# Design review: an antibody Fv against a Roadblock/LAMTOR2 protein

The starting design was an antibody Fv directed at a Roadblock/LAMTOR2 domain-containing protein from Candidatus Lokiarchaeota archaeon. However plausible, all structures and binding effects here were computed, not measured.

Starting design: VH: QVQLLESGAVLARPGTSVKISCKASGFVSRWDEFHWVKQRPGQGLEWIGGNILGFDDTMYDPKFQGRVTITADTSTSTVFMELSSLRSEDTAVYYCARSKGVPPLYWGQGTLVTVSS VL: DIQMTQSPSSLSASVGDRVTITCKASQDIDKELSWYQQKPEKAPKSLIYYSDLLADGVPSRFSGSGSGTDYTLTISSLQPEDFATYYCLQYYSDPYTFGGGTKVEIK

Target: MDSIQIEKLSKELIKLETVLGIIGIVLVNRNGLTITSRVPRTINEKKMGALAATMFEAMETAIEELNEDIINITVEYDEYQLVVMGATNQVILVTLIEYNIDLGITLIEVEETLNIIQDLIRDDKNVD

In silico complex, binder last:
């Protein structure tokens, strides 16, 4: 993944960060290494990304026999929730969202961002 | 919708302090950033400082360090700026602004502080 | 501190003209630059963030560009309501610093 593609991905996260209810966003690979992120400086993006990648892999293993793809994994905390989604076979989108907000509307914005990310990564696949 | 309402105009004497407030309407989280911006009459904009609402994470321009204190009350969704040892050059409109990880996107109406000689 | 040199300090233009305003940073600010519009006796209004991302509700005639040290705000077809003063802001490093402003007068 080259620097121009990473810049385009970063712009999509910057736009999503402005959406009401979004606390932070991390784009990670399957090994839990951060591709790009937008998080408050009080949040450890590396720990969040690594945790999300581990959970995603474990859950895929657990449901392997069903021959289905994970749509998302949601973890609820007292004041926020973590939503983990597969963007591609190698890329995971991690979103930290306020708990007491209209999750339905916020998730629409997250899903729109996910689709754009998928297209940005897919457009590069035929070269690499 | 996000609205920021600042406290009313202040007339102050040199050497005193002023504390102005900025109340956010709608949802406010402890991860929201608030910034204060100064504008002297007929002059440009000058950043004073900012903070993340629910954290003790405050940034100040060195030019104001030691005279400005930015605080917040999360229970009332209100951010405060206190400016001490007032001088005539502190006569200005003071704006609060709100953002999250990006530069201020929403602005208050401004508070005029007049420091009389 | 990063100094922001904004030019021109003022300009006059007719409705429909293309207007270009520039900001030059004293060092690379990695596109962490925003643009604001301020009308007389009003609070600033956000136009552009991250060099070229349009804020919500801002008309598409406004656009931003630039990287490194050189950044530009463009109004593609000036409208009567665009009479205002425009400011850039770098937010790459503390303290954040504004450009000196550009007053746009419609003639």
């Amino acid at each position: 993944m080259d620097s121009i593609q990473i810049e385009k991905l970063s712009k999509e996260l910057i736009k999503l960060e402005t959406v009401l209810g979004i606390i932070g966003i991390v784009l990670v690979n399957r090994n839990g290494l951060t591709i790009t992120s937008r998080v408050p400086r009080t949040i450890n993006e590396k720990k969040m990304g690594a945790l999300a990648a581990t959970m995603f892999e474990a859950m895929e293993t657990a449901i392997e026999e069903l021959n289905e793809d994970i749509i998302n994994i949601t973890v609820e905390y007292d004041e926020y929730q973590l939503v983990v989604m597969g963007a591609t076979n190698q890329v995971i989108l991690v979103t930290l969202i306020e708990y007491n907000i209209d999750l339905g509307i916020t998730l629409i914005e997250v899903e729109e961002t996910l689709n754009i990310i998928q297209d940005l990564i897919r457009d590069d696949k035929n070269v690499d | 919708q996000v609205q920021l309402l600042e406290s009313g105009a202040v007339l102050a004497r040199p050497g005193t302090s002023v504390k102005i407030s900025c109340k956010a309407s709608g949802f406010v989280s402890r991860w929201d950033e608030f910034h204060w911006v100064k504008q002297r009459p007929g002059q440009g904009l000058e950043w004073i400082g900012g903070n993340i609402l629910g954290f003790d994470d405050t940034m100040y321009d060195p030019k104001f360090q030691g005279r400005v204190t930015i605080t917040a009350d999360t229970s009332t969704s209100t951010v405060f700026m206190e400016l001490s040892s007032l001088r005539s050059e502190d006569t200005a409109v003071y704006y609060c602004a709100r953002s999250k990880g990006v530069p201020p996107l929403y602005w208050g109406q401004g508070t005029l502080v007049t420091v009389s000689s | 501190d990063i100094q922001m040199t904004q030019s021109p300090s003022s300009l006059s233009a007719s409705v429909g003209d293309r207007v270009t305003i520039t900001c030059k940073a004293s060092q690379d600010i990695d596109k962490e630059l925003s643009w604001y519009q301020q009308k007389p006796e009003k609070a600033p209004k956000s136009l552009i963030y991250y060099s070229d991302l349009l804020a919500d509700g801002v008309p598409s005639r406004f656009s931003g560009s630039g990287s490194g040290t050189d950044y530009t705000l463009t109004i593609s077809s000036l409208q009567p309501e665009d009479f205002a003063t425009y400011y850039c802001l770098q937010y790459y490093s503390d303290p954040y610093t504004f450009g000196g402003g550009t007053k746009v007068e419609i003639k």

Numbering is sequential along each chain, and binder residues are marked heavy or light.

In CDR-H1, heavy Trp31 lay against a largely hydrophobic patch around target Ile23, Pro40, Ile43 and Tyr80, while heavy Ser29 hydrogen-bonded to target Glu98. CDR-H2 covered target Arg41 and Thr42, and heavy Lys100 in CDR-H3 reached the backbone of target Ile22. The light chain rested along the target helix bearing Glu7, Lys11, Ile14 and Lys15.

## CDR-H2, CDR-H3 and the light-chain edge

Trial 1, heavy Phe55→Leu/light Glu32→Asp, essentially left predicted binding as it was. The heavy-chain ring had rested on target Thr42, which leucine only grazed, and the shorter light-chain acid lost a marginal contact with target Arg38. Neither contact seemed to matter much. The starting design remained the reference, the best so far and the base for further changes.

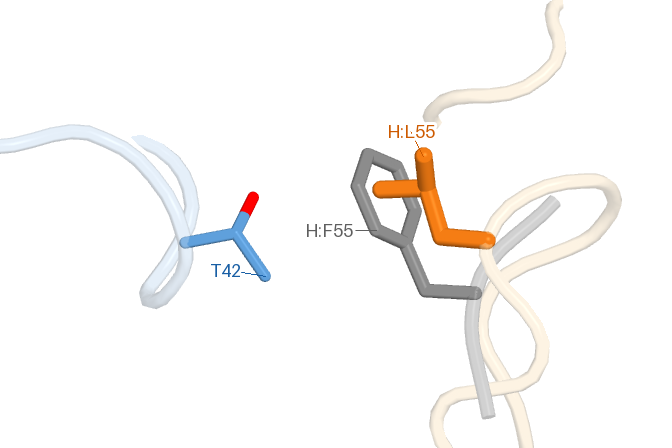
Heavy Phe55→Leu beside target Thr42, with the old side chain gray, the new one orange and the target blue. These views use one predicted model apiece and draw its polar contacts as dashes; only those that persist from model to model count as bonds in the text.

In trial 2, the modelled affinity of the heavy Ile52→Thr/heavy Lys100→Pro variant fell far below the reference. The isoleucine had lain against target Arg41, and the lysine had hydrogen-bonded to the backbone of target Ile22. The variant could not be placed reliably. Proline cannot donate that bond and may have distorted the loop, but the two changes were not separated.

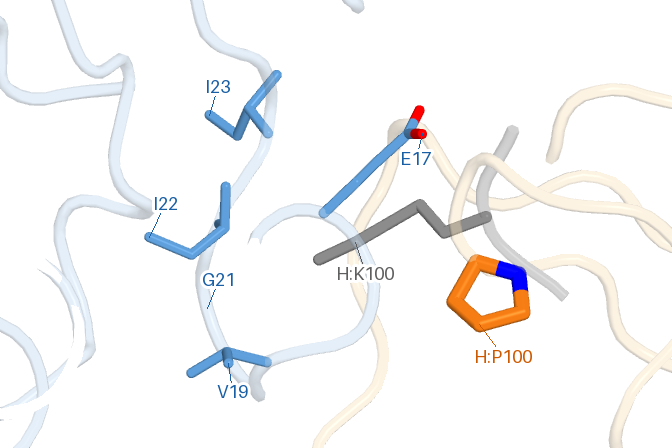
Heavy Lys100→Pro with target Glu17, Val19, Gly21, Ile22 and Ile23.

When the binder carried heavy Lys100→Gly/light Glu32→Gln in trial 3, its expected affinity dropped steeply. Again no dependable binding pose emerged. Light Glu32 had only brushed target Arg38, so losing the lysine's bond to the target backbone seemed the likelier cause.

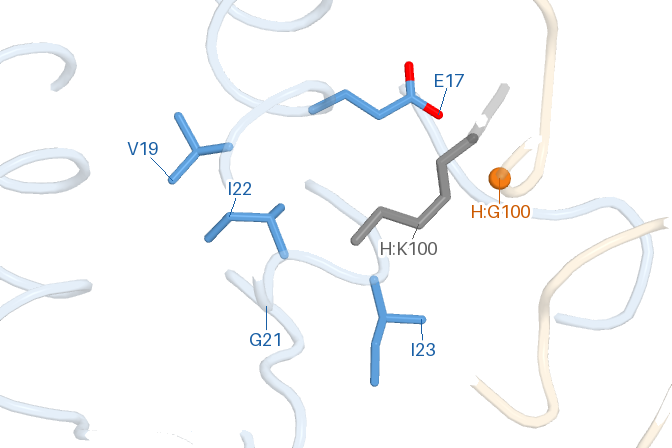
Heavy Lys100→Gly with target Glu17, Val19, Gly21, Ile22 and Ile23.

With heavy Leu53→Phe present in trial 4, the binder's predicted hold tightened, and this variant became the reference. Neither side chain at this CDR-H2 position touched the target consistently, so direct contacts did not explain the gain. Elsewhere, light Leu53 settled against target Lys11, and light Lys31 no longer sat close to that like charge.

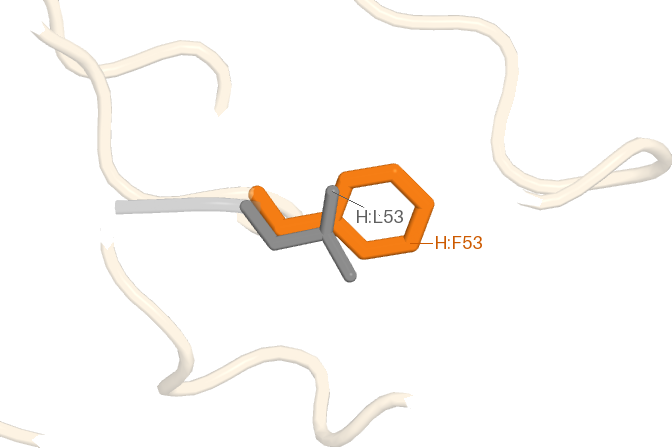
Heavy Leu53→Phe, with no target residue near enough to draw.

Trial 5, heavy Ser99→Ala/light Ser93→Asp, made little difference to computed binding and was not kept. Neither position, in CDR-H3 and CDR-L3 respectively, engaged the target steadily before or after. Heavy Lys100 gained a hydrogen bond to the backbone of target Glu17 without evident benefit.

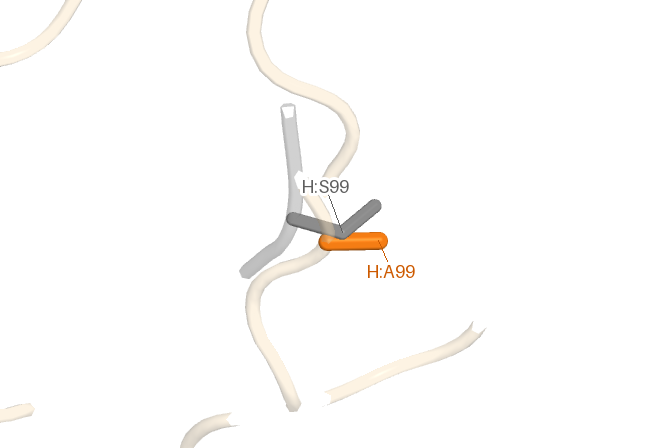
Heavy Ser99→Ala, with no target residue within drawing range.

## CDR-H1, CDR-H3 and the target's Arg41 loop

In trial 6, the heavy Trp31→Phe variant's predicted affinity was on par with the reference, which stayed in place. Phenylalanine kept the packing against target Ile23, Pro40 and Ile43 and reached Tyr80, which tryptophan did not in this reference. A smaller aromatic ring apparently sufficed here.

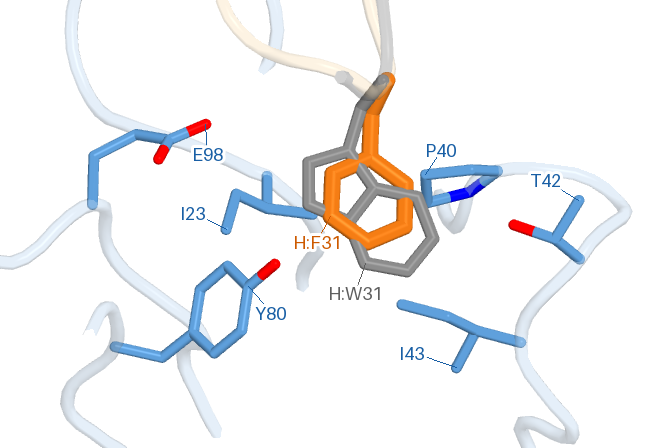
Heavy Trp31→Phe among target Ile23, Pro40, Thr42, Ile43, Tyr80 and Glu98.

When the binder carried heavy Val102→Arg/heavy Pro104→His in trial 7, its modelled affinity rose, and both changes entered the reference. Their own contacts offered little explanation. The valine had skimmed target Glu17 and Arg38, whereas arginine put a like charge near Arg38. Histidine just reached target Thr18, where proline had made no lasting contact.

The gain may instead have come from rearrangement around target Arg41, which gave up its salt bridge with heavy Asp57 and paired with heavy Glu33 and light Asp94. Light Lys31 also gained packing against target Glu7. Neither change could be credited alone.

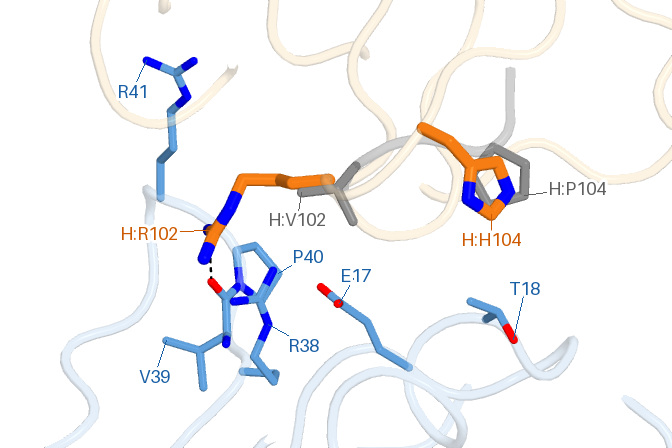
Heavy Val102→Arg/heavy Pro104→His with target Glu17, Thr18 and Arg38 through Arg41.

With heavy Glu33→Leu in trial 8, the predicted hold loosened. This CDR-H1 glutamate had packed against target Arg41 and formed a salt bridge with it. Leucine did neither, and the hydrogen bond from light Tyr96 to the same arginine also disappeared. New packing of heavy Arg30 against target Glu79 did not compensate, suggesting that the charge pairing mattered.

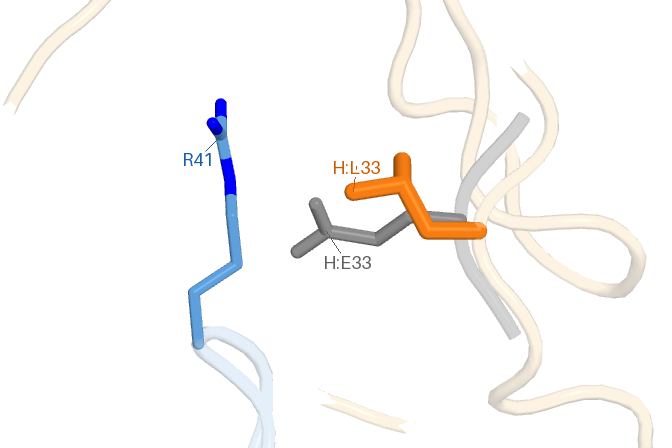
Heavy Glu33→Leu beside target Arg41.

Trial 9, heavy Ile52→Leu/heavy Lys100→Leu, greatly reduced computed binding. Packing from heavy position 52 onto target Arg41 and Thr42 dwindled to a faint touch. In this reference, heavy Lys100 had bonded to the backbone of target Val19 and lain against Leu20; its replacement merely brushed target Thr18. Light Tyr96 again lost its bond to target Arg41. A hydrocarbon side chain probably could not satisfy the exposed backbone, although either change could have contributed.

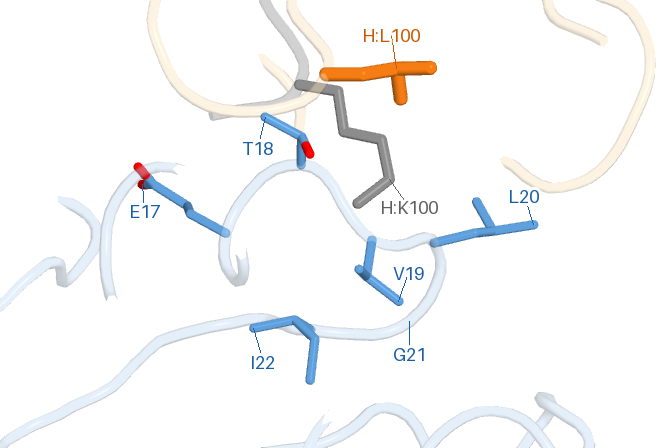
Heavy Lys100→Leu with target Glu17 through Ile22.

## CDR-L3 and the tip of CDR-H3

In trial 10, the light Ser93→Asp variant's predicted affinity matched the reference, and the change was dropped. As in trial 5, neither residue made a lasting contact, so the added charge apparently found no partner.

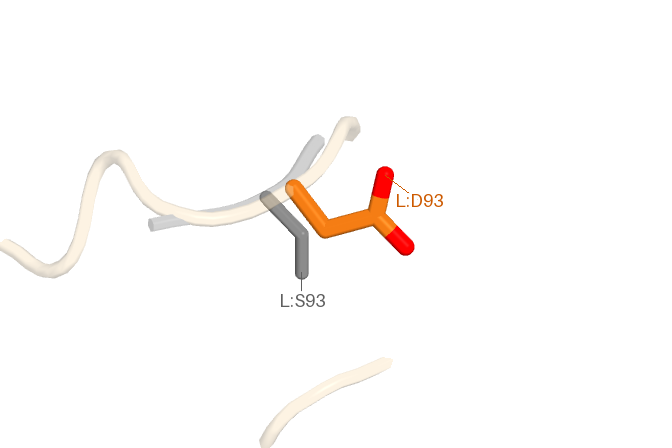
Light Ser93→Asp, with no target residue close enough to show.

When the binder carried heavy Gly101→Asn in trial 11, its expected affinity held steady, and glycine was retained. Glycine had scarcely met target Glu17, whereas asparagine packed against it and formed a hydrogen bond. The cost of stripping water from these polar groups may have cancelled the benefit.

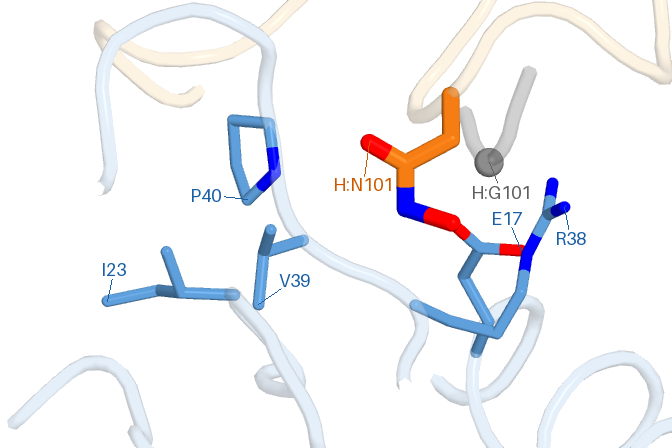
Heavy Gly101→Asn with target Glu17, Ile23, Arg38, Val39 and Pro40.

## The CDR-H1 patch and the target helix

With heavy Ser29→Arg in trial 12, the modelled hold loosened drastically. Serine had hydrogen-bonded to target Glu98, and the variant gave no trustworthy pose. Although arginine can pair with glutamate, it was perhaps too bulky for this site.

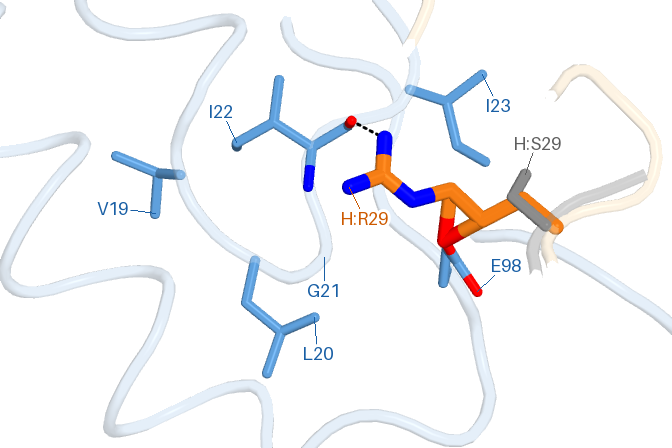
Heavy Ser29→Arg with target Val19 through Ile23 and Glu98.

Trial 13, heavy Trp31→Phe/heavy Ile52→Leu, reduced predicted binding. Phenylalanine preserved the hydrophobic packing but lost a hydrogen bond to target Thr42, which tryptophan made in this reference but not in that of trial 6. Leucine lost contact with target Arg41 and hardly reached Thr42. Either loss could have mattered.

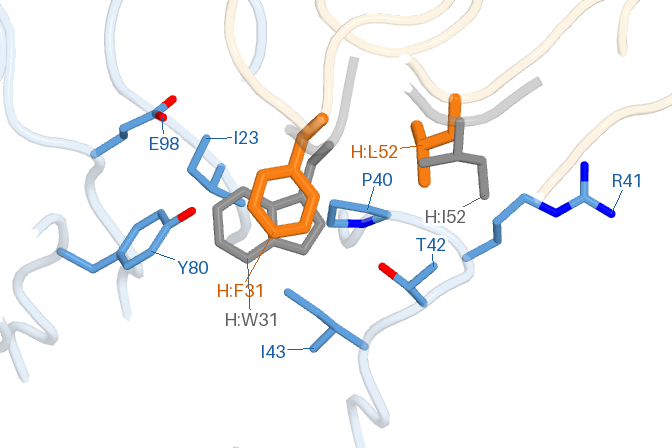
Heavy Trp31→Phe/heavy Ile52→Leu with target Ile23, Pro40 through Ile43, Tyr80 and Glu98.

In trial 14, the light Asp52→Tyr variant's computed affinity declined sharply relative to the reference. This CDR-L2 aspartate had formed a salt bridge with target Lys11, which tyrosine could only lean against. Light Leu53 also lost its packing with target Lys15, while heavy Arg102 gained some with target Arg38. The helix appeared to need an opposite charge here more than extra bulk.

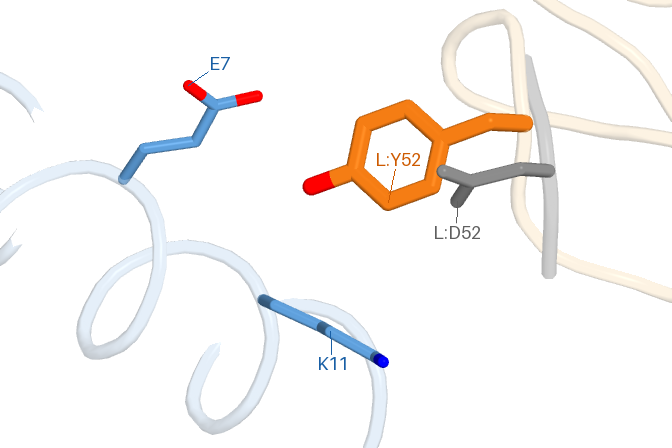
Light Asp52→Tyr beside target Glu7 and Lys11.

## The whole interface

The best design came from trial 7 and carried heavy Leu53→Phe/heavy Val102→Arg/heavy Pro104→His. It was predicted to bind better than the start, with moderate confidence in the modelled interface.

Final design: VH: QVQLLESGAVLARPGTSVKISCKASGFVSRWDEFHWVKQRPGQGLEWIGGNIFGFDDTMYDPKFQGRVTITADTSTSTVFMELSSLRSEDTAVYYCARSKGRPHLYWGQGTLVTVSS VL: DIQMTQSPSSLSASVGDRVTITCKASQDIDKELSWYQQKPEKAPKSLIYYSDLLADGVPSRFSGSGSGTDYTLTISSLQPEDFATYYCLQYYSDPYTFGGGTKVEIK

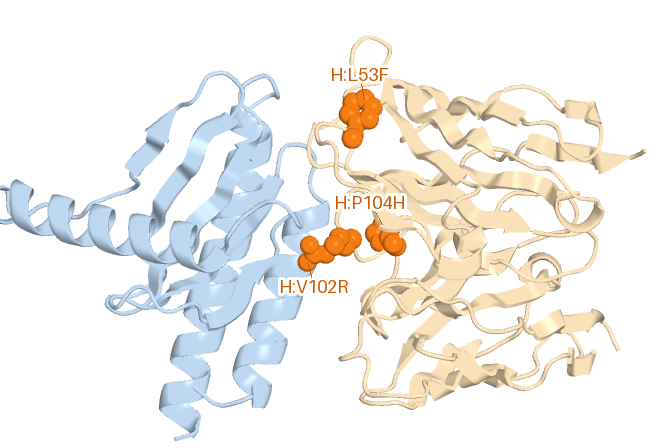
The final complex, with the target pale blue, the binder pale orange and side chains that differ from the start as orange spheres.

The predictions favored acids facing the target's basic residues: light Asp52 at target Lys11, and heavy Glu33 at target Arg41, accompanied by light Asp94 and light Tyr96. They also favored small, polar heavy Ser29 beside target Glu98 and an aromatic ring at heavy 31, with tryptophan the safer choice. Heavy Lys100 at the target backbone and branched heavy Ile52 at target Arg41 looked worth keeping, though both were changed only in pairs. The three retained changes seemed to act indirectly, while heavy 55, 99 and 101 and light 93 tolerated the substitutions tried. The changes to avoid, on these predictions, were uncharged replacements for light Asp52 or heavy Glu33, a long side chain at heavy 29, and loss of the lysine at heavy 100.